# Mutations in a minibinder against a MarR family transcriptional regulator

Target, a MarR family transcriptional regulator: MSNSIEIPFSTTLLVRDTCLCLHVQRAARALARLFDDALRPVGLTNGQFSLMMSLNRPEPPPMGPVATLLAMDQTTLTAALKPLQRRGWIDVMENPKDRRRRLLSLTAEGKATLARALPIWESTHAAIDGRLPDGGPARLRQDLQAVSSSMSTETAKPARSPRPPRRGGEAAAK

Starting minibinder: DIDNWDEDWAFFILRNLIKDFLDEAEERGVDGETVRDLIRAFDAYQDYRSNGSDDPEVRREFARAFRRFIDKLDAAD

Computed backbone of the complex, before any changes:
């Protein structure tokens, strides 16, 4: 059975060692853990940090557009935000003239929490950047963008070139 | 620009929040059917965003599954 396989084991090892999908997935998991661990003393997950940073605006954003961008209805968003509200980090404010225009704002304590989190985020990011060769962080972001763009919107083309097949139905890592 | 939320950034936030909520749901014992429905709907929504699905109902189905899930999670508090 195994002796009938036409592909030598050295090719298997080459595929494993060079597979970009594997390496990107591994890096994504490592980064997610690293930032979650780094932010834990402030009481934030990476998701909560990212959400609160997105609310850090000159004017509080309305709930409707925020809910739409997050693929939630407003009831779902309100419920999802309850942990942050209980901690006193955000407020849902009503527009007196139009209750459909409820606003999401960071409280003073929410802004203070972000201010404590930001140096941790920056320090964590700097440590990662320090592991990369010269020009590395900008180069890495650029290369990842190039890979993501070429994969995201391939329209129908007559190109029937003999491209390597994707691994049997495996979904993209992202 | 204040409208510098783009679809990729919003999806990054959403994906991380989904992960957080699934961890919470496991801890609180939210029923498996509700959790599986959310996961299935989120998988379909990811495909919708990645592969340019023609079915806009996929997004609405995800929103409904997420709403049911969050209601159950909140009630289990």
């Amino acid at each position: 059975m195994s002796n009938s396989i036409e592909i030598p084991f050295s090719t298997t090892l080459l595929v494993r060692d060079t597979c970009l999908c594997l390496h990107v997935q591994r890096a994504a998991r490592a980064l997610a853990r690293l930032f979650d661990d780094a932010l834990r003393p402030v009481g934030l997950t990476n998701g909560q940090f990212s959400l609160m940073m997105s609310l850090n605006r000159p004017e509080p954003p309305p709930m409707g557009p925020v809910a739409t961008l997050l693929a939630m209805d407003q009831t779902t968003l309100t419920a999802a935000l309850k942990p942050l509200q209980r901690r006193g980090w955000i407020d849902v404010m009503e527009n007196p003239k139009d209750r459909r225009r409820r606003l999401l704002s960071l409280t003073a304590e929410g802004k203070a929490t972000l201010a404590r989190a930001l140096p941790i985020w920056e320090s964590t990011h700097a440590a990662i950047d320090g592991r990369l060769p010269d020009g590395g962080p900008a180069r890495l972001r650029q290369d990842l963008q190039a890979v993501s763009s070429s994969m995201s919107t391939e329209t129908a083309k007559p190109a029937r070139s003999p491209r390597p097949p994707r691994r049997g139905g495996e979904a993209a890592a992202k | 620009d204040i409208d510098n939320w783009d679809e990729d950034w919003a999806f990054f936030i959403l994906r991380n929040l989904i992960k957080d909520f699934l961890d919470e749901a496991e801890e609180r014992g939210v029923d498996g059917e509700t959790v599986r429905d959310l996961i299935r709907a989120f998988d379909a929504y990811q495909d919708y965003r990645s592969n340019g699905s023609d079915d806009p109902e996929v997004r609405r189905e995800f929103a409904r599954a997420f709403r049911r899930f969050i209601d159950k999670l909140d009630a289990a508090d």

All structures here are computer models, and the binding outcomes are predicted from them rather than measured.

## A10G, A63Q and I70M

The binder mutant A10G/A63Q/I70M is more likely to bind than the start, by the model, and becomes the best design so far. On helix 3, Q63 packs against target A71, which alanine only grazed, and M70 trades target T76 for A80 while keeping A79. These longer side chains may outweigh two losses on helix 1: the packing of A10 on target L69 and the hydrogen bond from W9 to target S54.

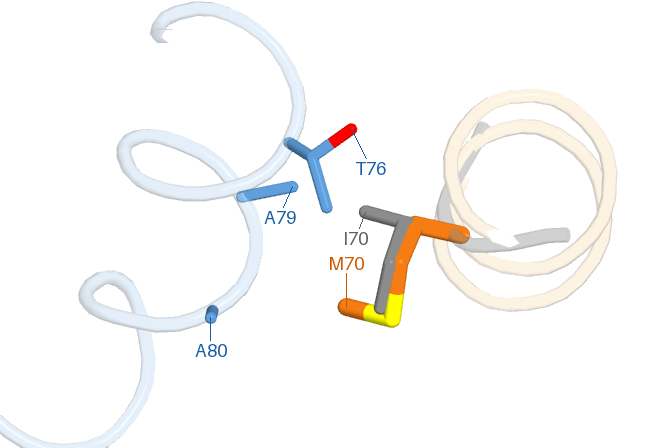
I70M with target T76, A79 and A80; the old side chain is gray, the new one orange and the target's residues blue. In every panel, a dashed line is a polar contact in that particular model; the text goes by what most predictions agree on, which may be fewer bonds.

## W5Q, W9N and F62I

The predicted effect of W5Q, W9N and F62I is strongly negative. In the best design so far, W5 lies against target S54, R57 and L69, W9 against target S50, and F62 against target A71. The mutant cannot be placed reliably, perhaps because its smaller side chains bury less surface than the rings.

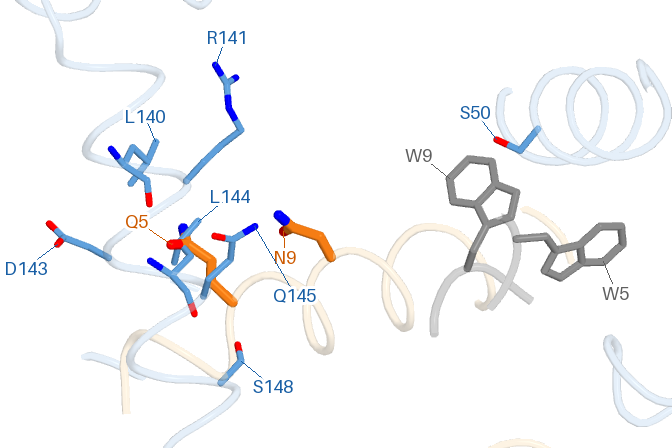
W5Q and W9N overlaid on the earlier pose, with target residues including S50, L140 and L144.

## I13M, Y45Q and F62Q

Together, I13M, Y45Q and F62Q are predicted to be very damaging, and no dependable pose emerges. I13 on helix 1 had fitted against target S50, L51 and L70, while Y45 on helix 2 and F62 on helix 3 flanked target A71. Polar glutamines probably cover that methyl group poorly, though flexible methionine may also contribute.

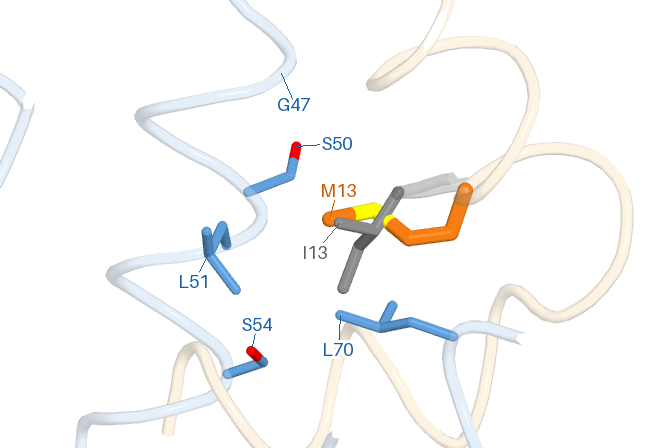
I13M overlaid on the earlier pose, with target G47, S50, L51, S54 and L70.

## I2V, D3W and F66Y

With I2V, D3W and F66Y, the binder is much less likely to bind, by the model. The pose shifts, and neither V2 nor W3 in the N-terminal loop holds a steady contact. Y66 packs on target M72 and T76 as phenylalanine did. Its added hydroxyl may suit that site poorly, but the contacts do not explain so large a loss.

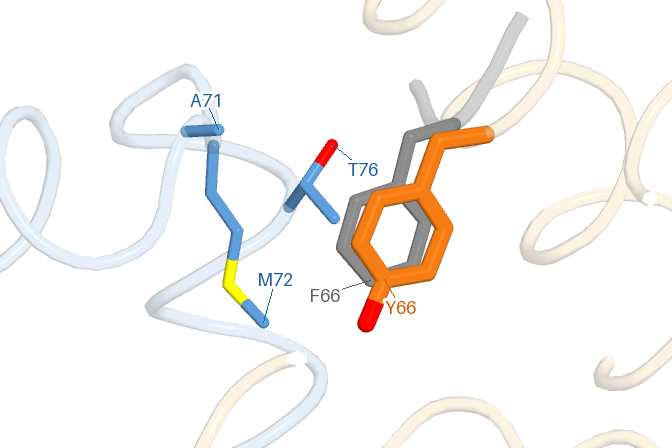
F66Y with target A71, M72 and T76.

## G10S, L17Y and D20Q

Combining G10S, L17Y and D20Q on helix 1 has a strongly negative predicted effect. Previously, G10 skimmed target L69 and L70, L17 rested on target G47, and D20 hydrogen-bonded to target T45. The mutant's placement is uncertain; tyrosine may crowd the close approach that a target glycine allows.

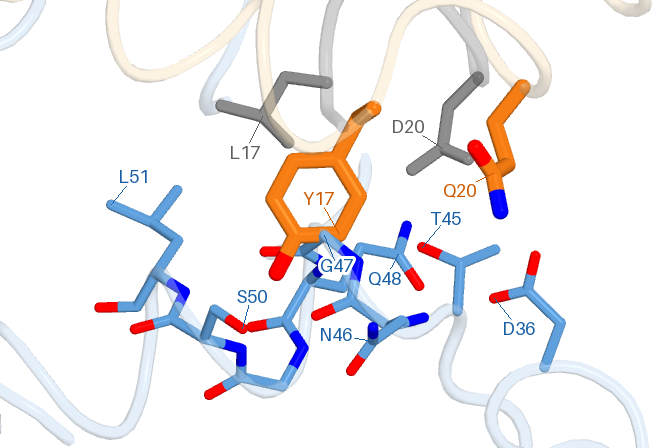
L17Y and D20Q overlaid on the earlier pose, with target residues including T45, G47 and L51.

## I2F, R59L and D74Q

The mutations I2F, R59L and D74Q are predicted to be advantageous, giving a new best design so far in a shifted pose. Where I2 only brushed target R57, F2 packs against target R57, P61, P65, V66 and L69. An aromatic ring suits this largely nonpolar patch and plausibly drives the gain, although it is not tested alone. L59 stays marginal, and Q74 exchanges a salt bridge with target K82 for packing on target A79.

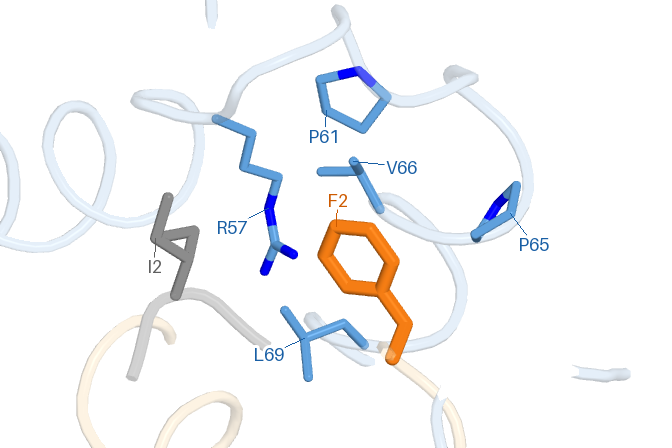
I2F, with the old binder overlaid on the new pose, beside target R57, P61, P65, V66 and L69.

## N4Q, D6A and Y45F

The N4Q/D6A/Y45F mutant is less likely to bind than the best design so far, by the model. Position 4 remains free of steady contact, A6 grazes target L69 as aspartate did, and F45 keeps the packing on target A71. These unchanged contacts leave the decline unexplained.

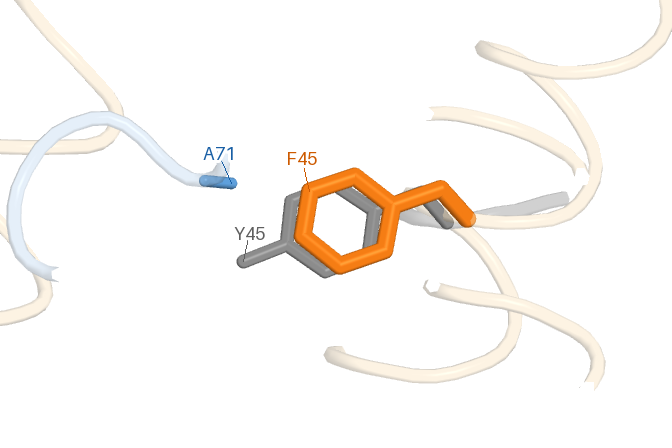
Y45F with target A71.

## D1Y, R67Y and Q74W

D1Y, R67Y and Q74W are predicted to be highly damaging, leaving no reliable pose. D1 was peripheral, but R67 formed a salt bridge with target D73 and packed on target T75. Tyrosine cannot supply that charge, and tryptophan may be too bulky where Q74 met target A79.

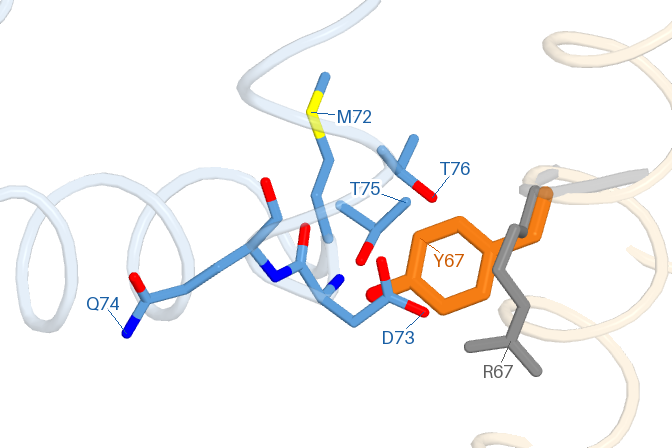
R67Y overlaid on the earlier pose, with target residues including D73, T75 and T76.

## W5E, E7K and R28K

W5E, E7K and R28K are predicted to be tolerated, with no clear gain, so they are not carried forward. By this stage W5 only skims target R57, and E5 makes no steady contact. K7 lightly touches target L69, while position 28 stays uninvolved. These helix 1 positions appear to contribute little in this pose.

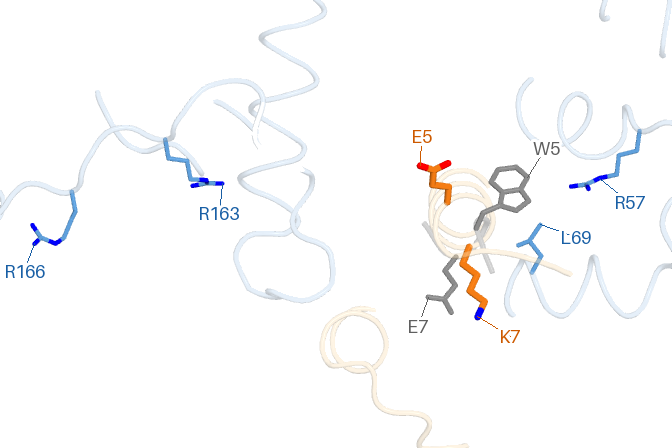
W5E and E7K with target R57, L69, R163 and R166.

## N4Y, Q63F and F66T

For N4Y, Q63F and F66T, the predicted effect is sharply negative, and the complex is poorly defined. N4 had no steady partner, whereas Q63 packed on target A71 and M72, and F66 on target M72 and T76. Threonine is probably too short to replace the ring, and phenylalanine may fit badly at position 63.

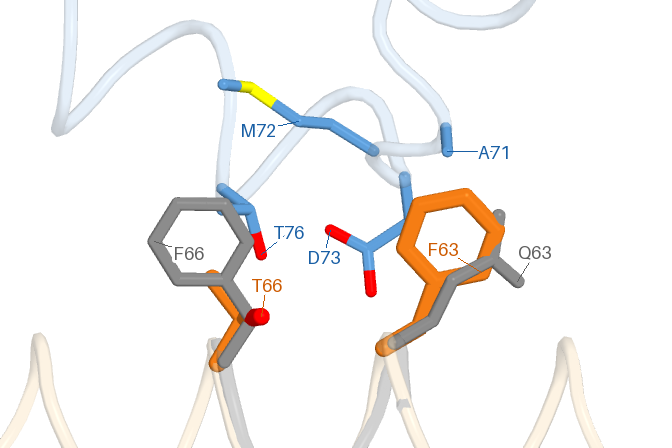
Q63F and F66T overlaid on the earlier pose, with target A71, M72, D73 and T76.

## W5Y, D20T and R67N

A binder carrying W5Y, D20T and R67N is far less likely to bind, by the model, and lacks a convincing pose. Since position 5 accepted glutamate, the other mutations are likelier causes. Threonine may miss the hydrogen bond D20 made to target T45, and neutral asparagine cannot form a salt bridge with target D73.

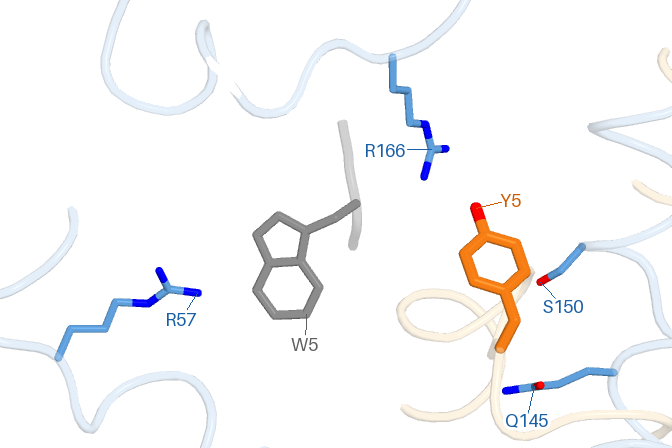
W5Y overlaid on the earlier pose, with target R57, Q145, S150 and R166.

## F12Y, Q63I and R67I

The F12Y/Q63I/R67I combination is predicted to be severely damaging, with no trustworthy placement. It adds a hydroxyl where F12 met target S50, and puts branched, nonpolar side chains where Q63 and R67 faced target A71, M72, D73 and T75. Leaving target D73 without its charged partner may be part of the cost.

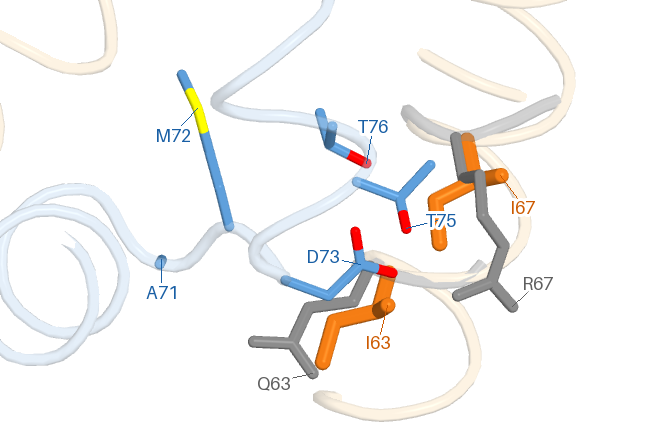
Q63I and R67I overlaid on the earlier pose, with target A71, M72, D73, T75 and T76.

## D1L, D6V and Q63F

D1L, D6V and Q63F have a large negative predicted effect. L1 and V6 make little or no contact. F63 packs on target M72 and D73, whereas glutamine met A71 and M72, and binder F62 also loses target A71 as the pose shifts. New contacts from W9 to target S54 and from R67 to target T76 apparently do not compensate.

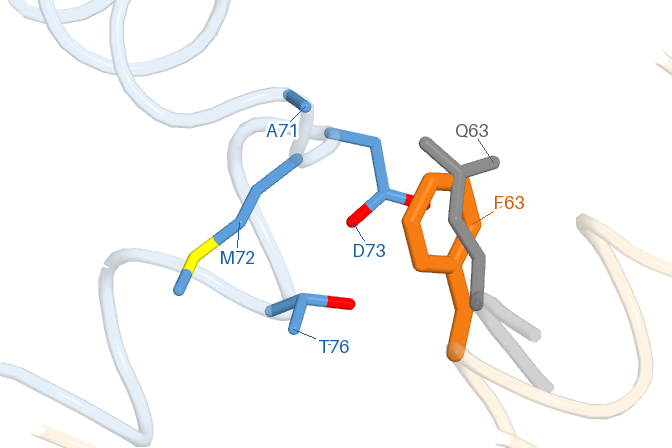
Q63F with target A71, M72, D73 and T76.

## L17G, D20E and Q74K

By the model, L17G, D20E and Q74K make binding much less likely, and the pose is unresolved. Glycine removes the side chain that covered target G47 and can weaken a helix. Glutamate may overshoot target T45 while keeping a negative charge near target D36. Lysine replaces the glutamine on target A79 and could be repelled by target K82.

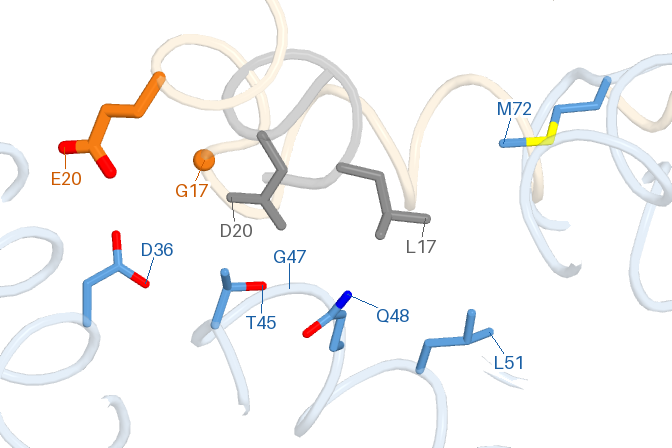
L17G and D20E overlaid on the earlier pose, with target residues including D36, T45 and G47.

## F2R, F11Q and F66V

The predicted effect of F2R, F11Q and F66V is markedly negative. R2 leaves the patch that phenylalanine covered, possibly repelled by target R57, and V66 keeps target T76 but loses M72. The pose shifts and F62 leaves target A71, while Q11 gains only glancing contact with target L69 and A71. Lost aromatic packing is a plausible cause.

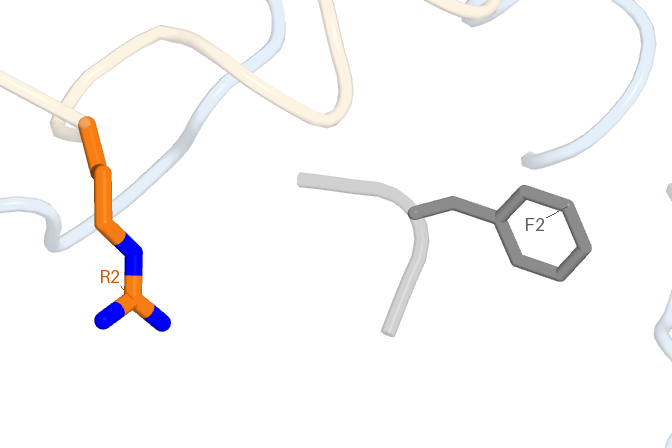
F2R, with the old binder overlaid on the new pose and no target residue near enough to be drawn.

## Y45V, F62L and R67L

Y45V, F62L and R67L are predicted to be very damaging. Unlike the rings they replace, V45 and L62 hold no steady contact with target A71. L67 still packs on target T75 but loses the salt bridge to target D73. Nonpolar character alone seems insufficient without reach or charge.

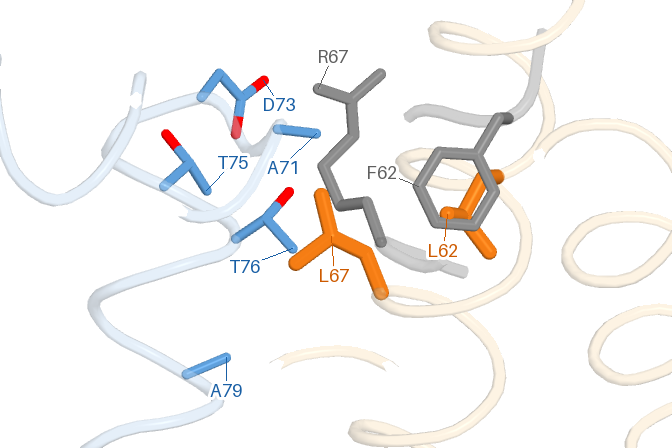
R67L and F62L with target A71, D73, T75, T76 and A79.

## Final design

The best design overall carries I2F, A10G, R59L, A63Q, I70M and D74Q. It is more likely to bind than the start, by the model, and its interface is predicted with confidence.

Final sequence: DFDNWDEDWGFFILRNLIKDFLDEAEERGVDGETVRDLIRAFDAYQDYRSNGSDDPEVLREFQRAFRRFMDKLQAAD

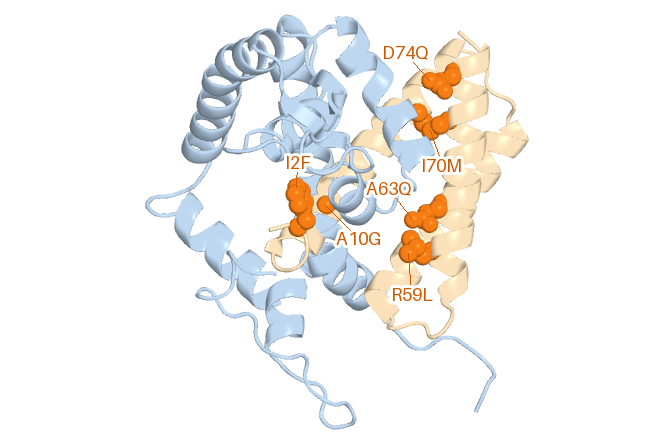
The final complex, with the target pale blue, the binder pale orange and side chains that differ from the start as orange spheres.

## What the predictions favor

Because mutations always come in groups, these preferences are inferences. The predictions favor an aromatic residue at binder position 2, over the target patch around P61, P65, V66 and L69. Along helix 1, they favor nonpolar F12, I13 and L17 against target G47, S50, L51 and L70, with D20 hydrogen-bonding to target T45. K19 pairs with target D36 and F21 packs on target A80, though neither is varied.

Target A71, M72 and T76 appear best served by the binder's aromatic Y45, F62 and F66 together with flexible Q63. Positively charged R67 suits target D73, and M70 and Q74 cover target A79, with M70 also reaching A80. Binder positions 5, 7 and 28 appear permissive in the final pose.

The predictions argue against shrinking the interface rings, putting bulky or branched nonpolar residues at position 63, and replacing L17, D20 or R67. Even mutants that add a hydroxyl at position 12 or 66, or remove one at 45, fare worse, so similar side chains should not be assumed interchangeable.